Q: What surface does this nanobody cover on its target, a stress-response A/B barrel domain-containing protein from Naegleria?

Target: MSKKVDHVVFFKLREVSEEKEKELMEELNALPSKIEGVQTLTFGRNITPERAKGYNYALRATFDSREIIQKYAIHPDHVKVATKLKELFEAPPICLDWEY

Starting nanobody: QVQLVESGGGLVQAGDSLRLSCAASGRTSSKYVVGWFRQALGKEREFVAVINSSDGTTYYTDSVKGRFTISRDNAKNTVYLQMNSLKPEDTAVYYCARQDYDDDDDYYPDFGPFYWGQGTQVTVSS

In silico complex, binder last:
Amino acid sequence: MSKKVDHVVFFKLREVSEEKEKELMEELNALPSKIEGVQTLTFGRNITPERAKGYNYALRATFDSREIIQKYAIHPDHVKVATKLKELFEAPPICLDWEY
Amino acid sequence: QVQLVESGGGLVQAGDSLRLSCAASGRTSSKYVVGWFRQALGKEREFVAVINSSDGTTYYTDSVKGRFTISRDNAKNTVYLQMNSLKPEDTAVYYCARQDYDDDDDYYPDFGPFYWGQGTQVTVSS
């Protein structure tokens, strides 16, 4: 019964300095070590912008189970960096979650 | 805009039960996630339990599974944590946290407003 979850988010973010981008990447990439049940997480800048319709960053995470989606969402370490990302939104992000 | 008030804490003996309440006031979303966290003296705040209003999904940290139950009463805009078979190790300040899903068309639920309560002390003596 413990299907894993892939969690994917596409962002349309305003441009930031390289220093700010590095801070966001470090903070996001640290979440698996801080939130039990988050197996992996990567966050990166899109390298193929011609097809992206302005979406310029993506996040992919793997969770142990669908219940981790809610634990991750409300976790203080996630909320802190999610608040920083929200300040940069130029459009609503696109989020998909699926079991496998 | 939303305020959370925890209640129901106190001093009890090992083996006793308590029910914590997290009451939300103000303008709230009908779709939300509420979690309970706890912080023992000298330790970092840790996750205890979470409930999602949309699909009723719950999740518990391992040390409380089978003893604690998170539930909701939407008419009272209140989430409960029923704590049974309490142990001295459960002694902590218990905080509720709430994330409302953003109902605006321009907004994805995981980035909606987030609130903490002020905490309620639970002390379990042997």

A: It covers a helical stretch from about Glu67 to Lys86, plus neighbouring strands and loops. Numbering is sequential along each chain, not by an antibody scheme. All structures and binding outcomes here are computed predictions, not measurements.

Q: What comes of the nanobody substitutions A97M and F111L, both in CDR3?

A: The pair is far inferior by the score. Ala97 sat against target Ile74, while Phe111 nestled among target Phe11, Ala82, Phe89 and Pro93. The variant has no reliable pose, so neither substitution can be singled out.

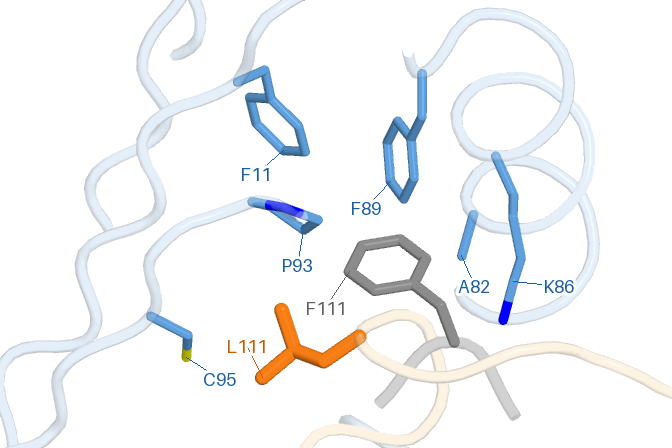
F111L near target Phe11, Phe89 and Pro93, with the old side chain gray, the new one orange and target residues blue. Dashes in these pictures mark polar contacts in a single prediction; a bond that most other predictions lack is treated as absent in the text.

Q: And D55N in CDR2 with Y108E in CDR3?

A: They are predicted to be tolerated, without gain. Position 55 makes no lasting contact either way. Tyr108 lay against target Pro93 and Cys95, whereas glutamate only grazes Pro93, and binder Thr57 loses target Glu67. The tyrosine's packing seems dispensable here.

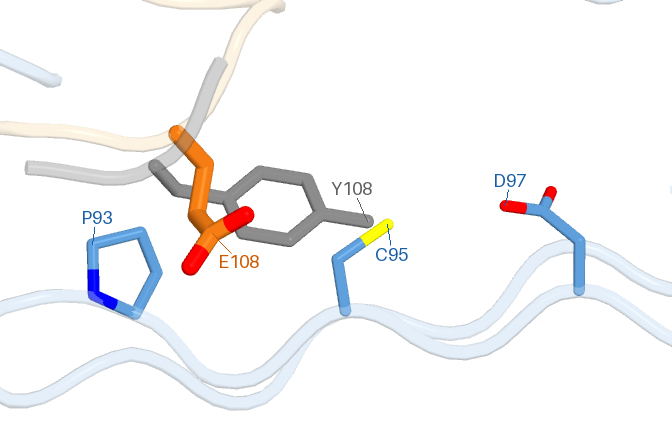
Y108E beside target Pro93, Cys95 and Asp97.

Q: What about T57E in CDR2?

A: It is predicted to bind more weakly. Thr57 rested on target Glu67, and the variant cannot be placed with confidence. Repulsion between two carboxylates is a plausible cause.

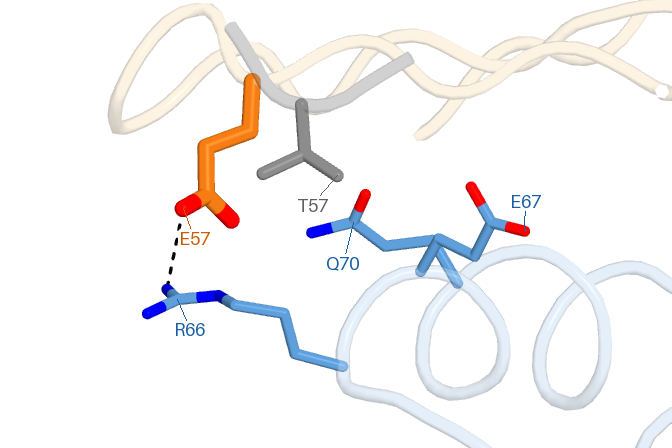
T57E beside target Arg66, Glu67 and Gln70.

Q: How does G35K in CDR1 fare with A97G?

A: The prediction is severely damaging. Gly35 skimmed target Ile74 and Ala97 packed against it. No dependable pose emerges; lysine may crowd a tight, nonpolar spot, while glycine removes a packing methyl group.

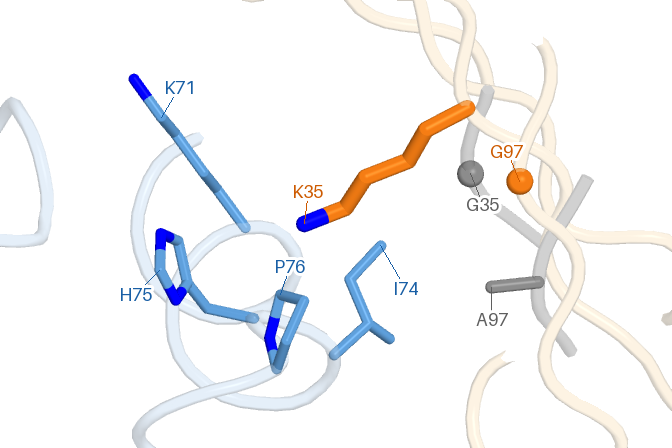
G35K and A97G near target Lys71, Ile74, His75 and Pro76.

Q: What does F114K do in CDR3?

A: Predicted binding is much weaker. Phe114 covered target Ile74 and Val79, and with lysine the binding mode is uncertain. A charged tip probably suits those hydrophobic side chains poorly.

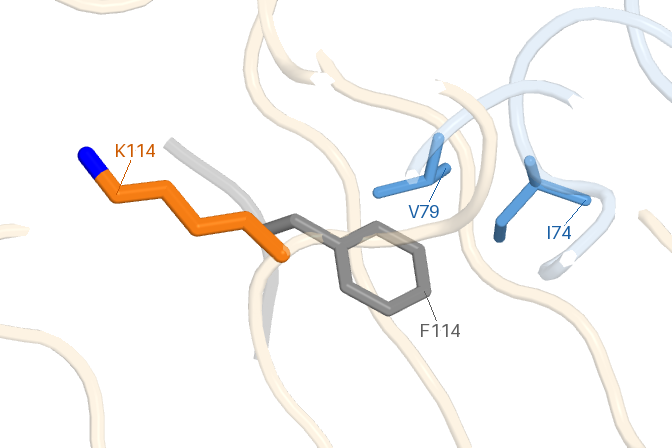
F114K laid onto the earlier pose, by target Ile74 and Val79.

Q: And R98P with F114P, both in CDR3?

A: This trial is inferior by the score, and its pose is unresolved. Arg98 only brushed target Ile74, but Phe114 packed there and on Val79. Losing the ring could matter, as could prolines constraining the loop.

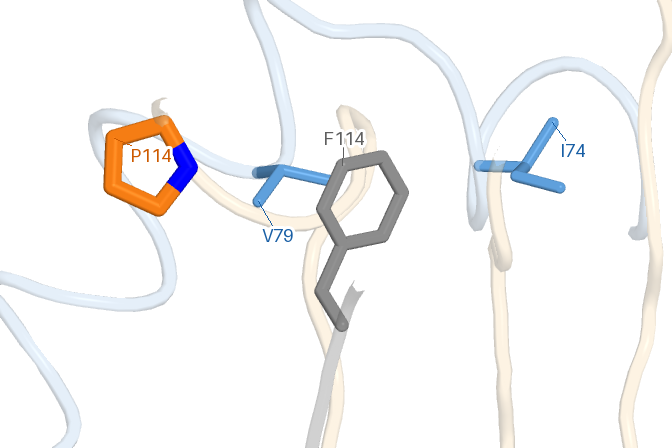
F114P laid onto the earlier pose, by target Ile74 and Val79.

Q: What happens with G35A plus N52W and Y59R in CDR2?

A: Together they are predicted to be highly damaging. Gly35 bordered target Ile74, Asn52 met Gln70, and Tyr59 spanned Glu67, Ile68 and Lys71. Added bulk or charge might interfere, but without a trustworthy pose the cause stays open.

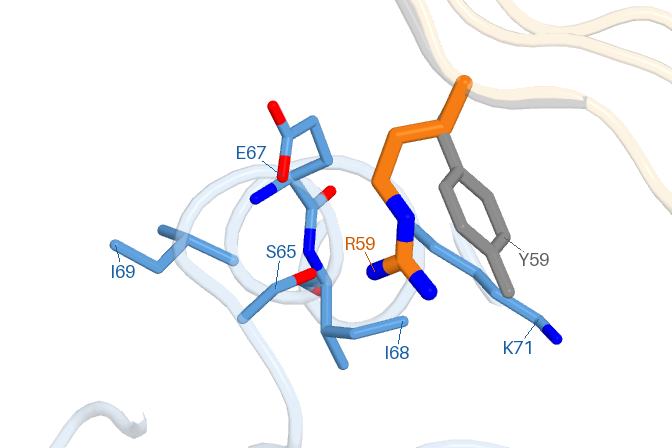
Y59R laid onto the earlier pose, near target Glu67, Ile68 and Lys71.

Q: And Y59R with R98P and Y108F?

A: By the score, this is far inferior, again with no settled pose. The original residues touched the target's helical stretch and its Pro93 and Cys95. Arginine near target Lys71 is a recurring suspect, though never tested alone.

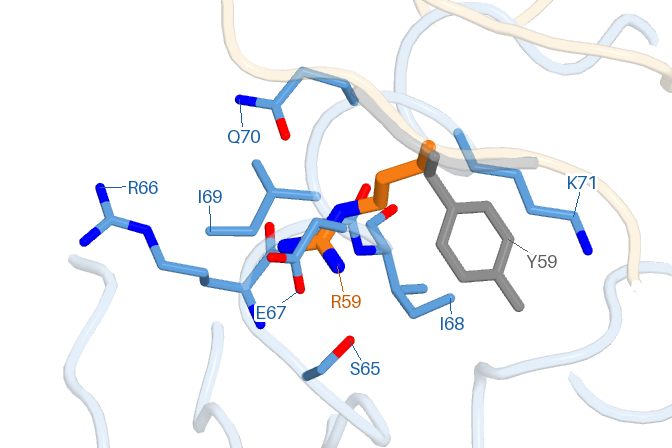
Y59R laid onto the earlier pose, alongside target Ser65 through Lys71.

Q: What does D105E do in CDR3?

A: It is predicted to be neutral and is not kept. Asp105 just reached target Pro92, and glutamate holds no contact, consistent with a peripheral position.

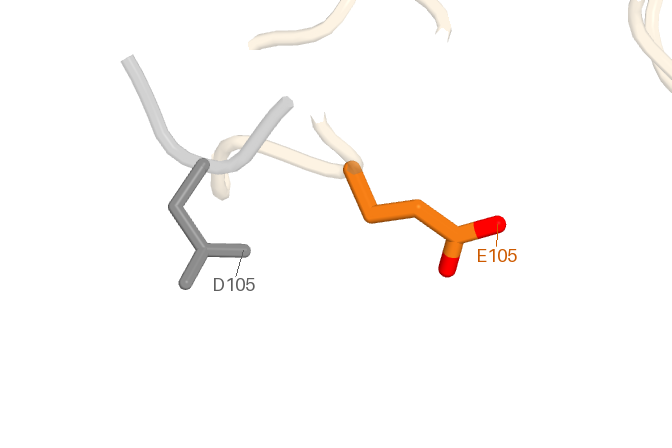
D105E with the old binder laid onto the new pose and no target residue close enough to draw.

Q: How about F111Y?

A: Weaker binding is predicted. Phe111 filled the pocket around target Phe11 and Phe89, its backbone hydrogen-bonding to Lys86. Tyrosine yields no convincing pose, perhaps because its hydroxyl is hard to accommodate in nonpolar surroundings.

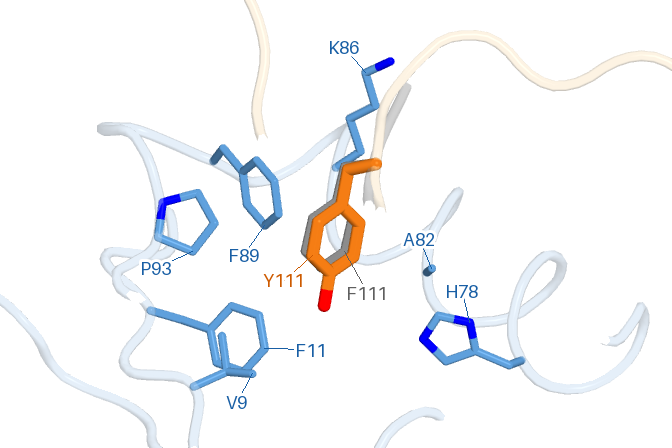
F111Y among target Val9, Phe11, Ala82, Phe89 and Pro93.

Q: What about T57V with Y59L?

A: The pair is superior by the score and replaces the starting design as the current lead. Val57 still meets target Glu67, and Leu59 keeps Glu67, Ile68 and Lys71. Aliphatic groups may fit these side chains' carbon portions well, but the unchanged partners don't explain the gain.

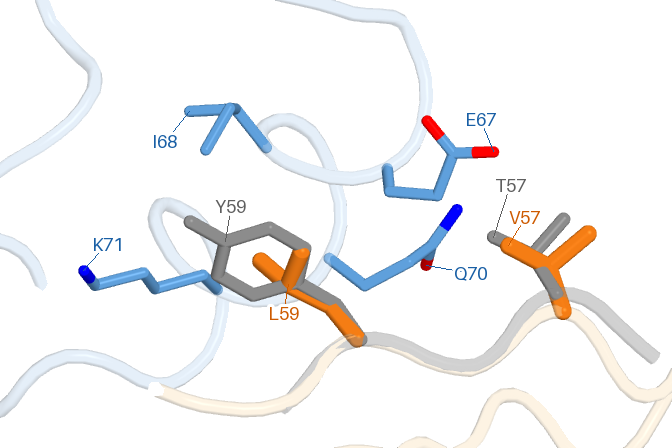
Y59L and T57V against target Glu67, Ile68, Gln70 and Lys71.

Q: What follows from V33L in CDR1 with T58R and L59P in CDR2?

A: They are predicted to bind more weakly than the current lead. Leu33 adds target Gln70 to its Ile74 contact, and Arg58 loses threonine's faint touch on Glu67. Pro59 retains Glu67 but gives up Ile68 and Lys71, while binder Phe111 slips from target Phe11. Those losses may outweigh new contacts, including a backbone hydrogen bond from binder Val57 to target Gln70.

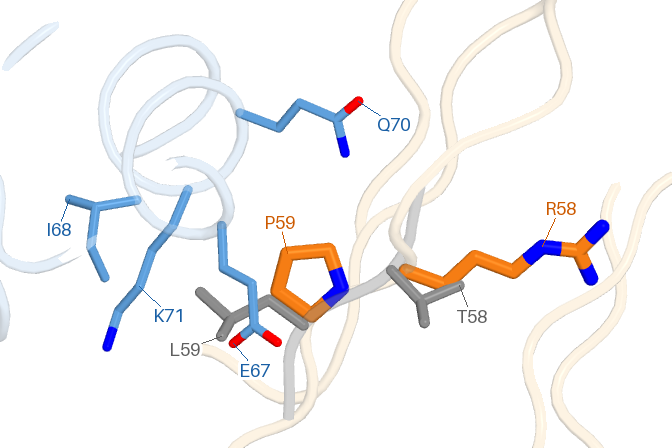
L59P and T58R near target Glu67, Ile68, Gln70 and Lys71.

Q: And V50A in CDR2 with D106N in CDR3?

A: The combination is predicted to be damaging. Alanine scarcely reaches target Gln70, where valine packed, and binder Asn52 loses its hydrogen bond to that residue. Position 106 stays off the target, making the smaller side chain at 50 the likelier cause.

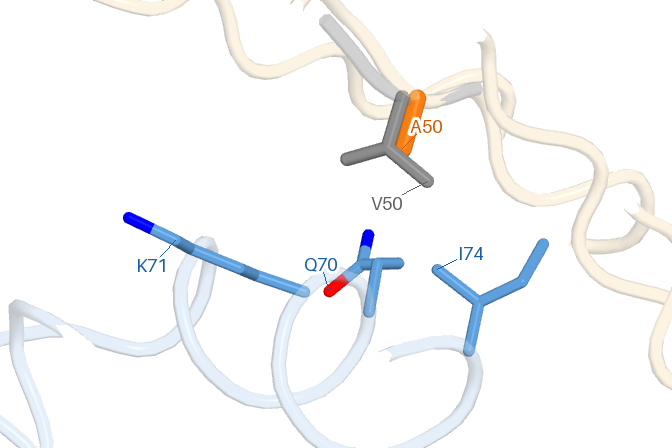
V50A near target Gln70, Lys71 and Ile74.

Q: What does Q99R do in CDR3?

A: Tighter binding is predicted, and it joins the current lead. Gln99 only skirted target Ala73 and Ile74, whereas arginine hydrogen-bonds to the Ala73 backbone. Its longer reach probably brings a donor to the carbonyl.

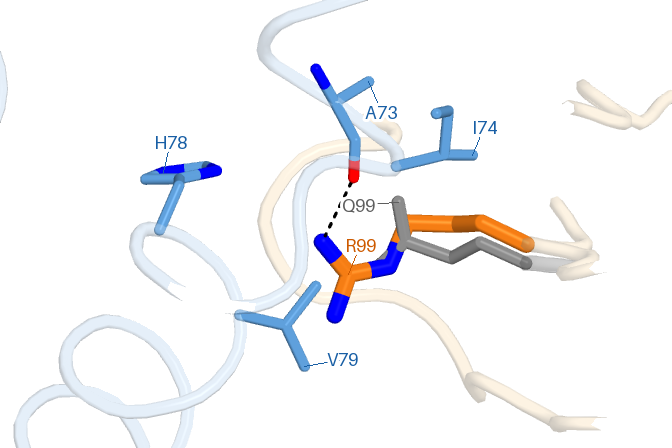
Q99R near target Ala73, Ile74, His78 and Val79.

Q: How does F114V compare?

A: It is inferior to the current lead by the score. Valine still touches target Ile74 and Val79, and binder Ala97 gains Ile74. However, binder Val50 loses Ile74, and binder Asp110 loses target Tyr72 and its hydrogen bond to His7. The larger ring may help position the surrounding interface.

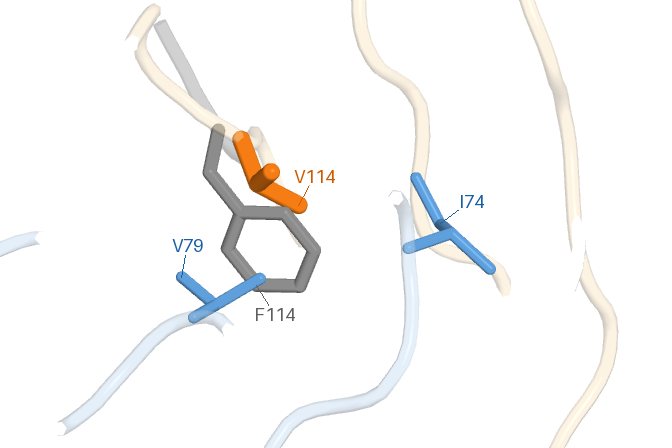
F114V against target Ile74 and Val79.

Q: What about V57T, D105E and P109I together?

A: They are predicted to be advantageous, and all enter the current lead. The restored Thr57 touches target Gln70 as well as Glu67, and position 105 remains out of contact. In CDR3, Pro109 hardly met target Ala73, but isoleucine packs against both it and Ile69. That hydrophobic contact is a plausible contributor, though no trial isolates it.

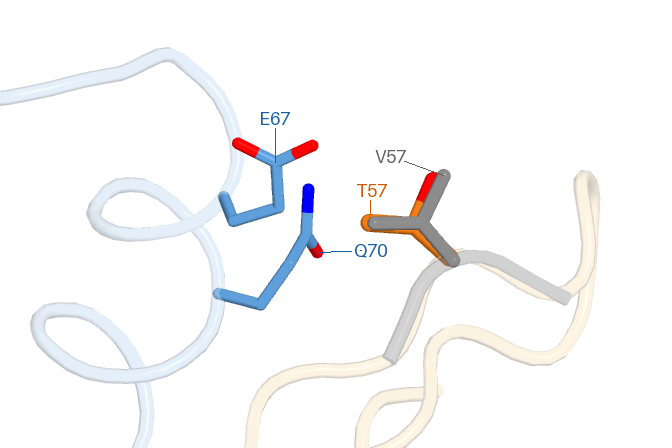
V57T beside target Glu67 and Gln70.

Q: And V33S, T58V and F114L?

A: This variant is predicted to bind far more weakly. Ser33 trades packing on target Gln70 and Ile74 for a hydrogen bond to Gln70, and position 58 stays marginal. Leu114 keeps target Val79 but loses Ile74. Binder Ile109 and Asp106 also lose their packing. Uncovering Ile74 from both sides may be the main cost.

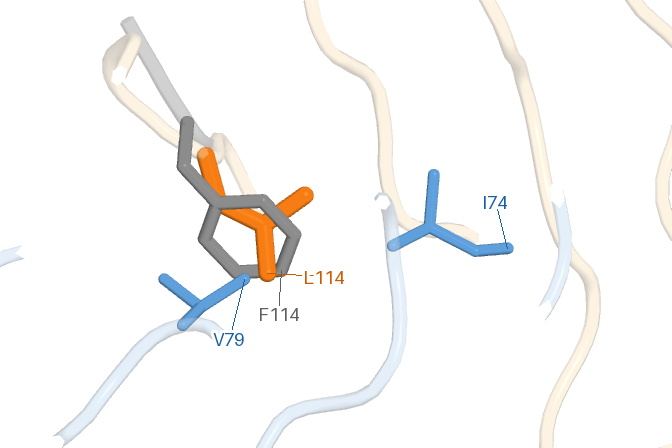
F114L near target Ile74 and Val79.

Q: What does D110R do in CDR3?

A: The score rates it inferior. Arginine keeps aspartate's hydrogen bond to target His7 and packing on Tyr72 and His78, adding Ala73 and a salt bridge to Asp97. Binder Asp102 also pairs with target Lys86. Yet binder Ile109 loses target Ile69, and binder Asp106 loses target Pro92. The longer side chain may shift the loop at a cost the salt bridges don't repay.

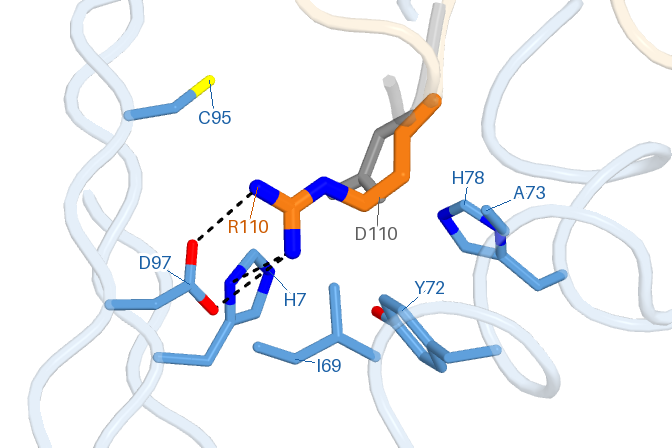
D110R among target His7, Tyr72, Ala73, His78 and Asp97.

Q: Which design is best overall?

A: The one carrying Y59L, Q99R, D105E and P109I, with position 57 back to threonine. It is far superior to the start by the score, and its modelled interface is confident.

Final nanobody: QVQLVESGGGLVQAGDSLRLSCAASGRTSSKYVVGWFRQALGKEREFVAVINSSDGTTLYTDSVKGRFTISRDNAKNTVYLQMNSLKPEDTAVYYCARRDYDDDEDYYIDFGPFYWGQGTQVTVSS

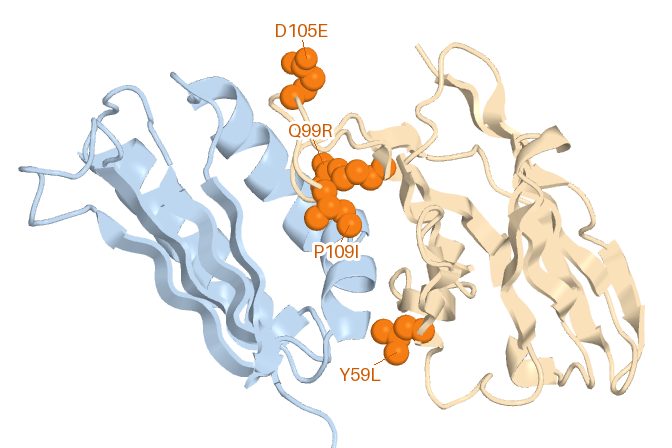
The final complex, with the target pale blue, the binder pale orange and side chains differing from the start as orange spheres.

Q: What does this target want from a binder?

A: The predictions favor hydrophobic cover around target Ile74, supplied by binder Val33, Val50, Phe114 and framework Phe37 and Phe47. They favor phenylalanine at 114, bridging to target Val79, and at 111, in the pocket lined by target Val9, Phe11, Ala82, Phe89 and Pro93.

Along the target helix, the preferred design has uncharged Thr57 and Leu59 near Glu67, Asn52 bonding to Gln70, Ile109 against Ile69, and Arg99 reaching the Ala73 backbone. Aspartate is preferred over arginine at binder position 110, while 55, 105 and 108 appear more forgiving.

The predictions argue against glutamate at 57, tyrosine at 111, and charged or smaller residues at 114. With less certainty, they also disfavor shrinking 33 or 50, enlarging 35, and arginine or proline at 59. New polar contacts appear to help only when the existing packing survives.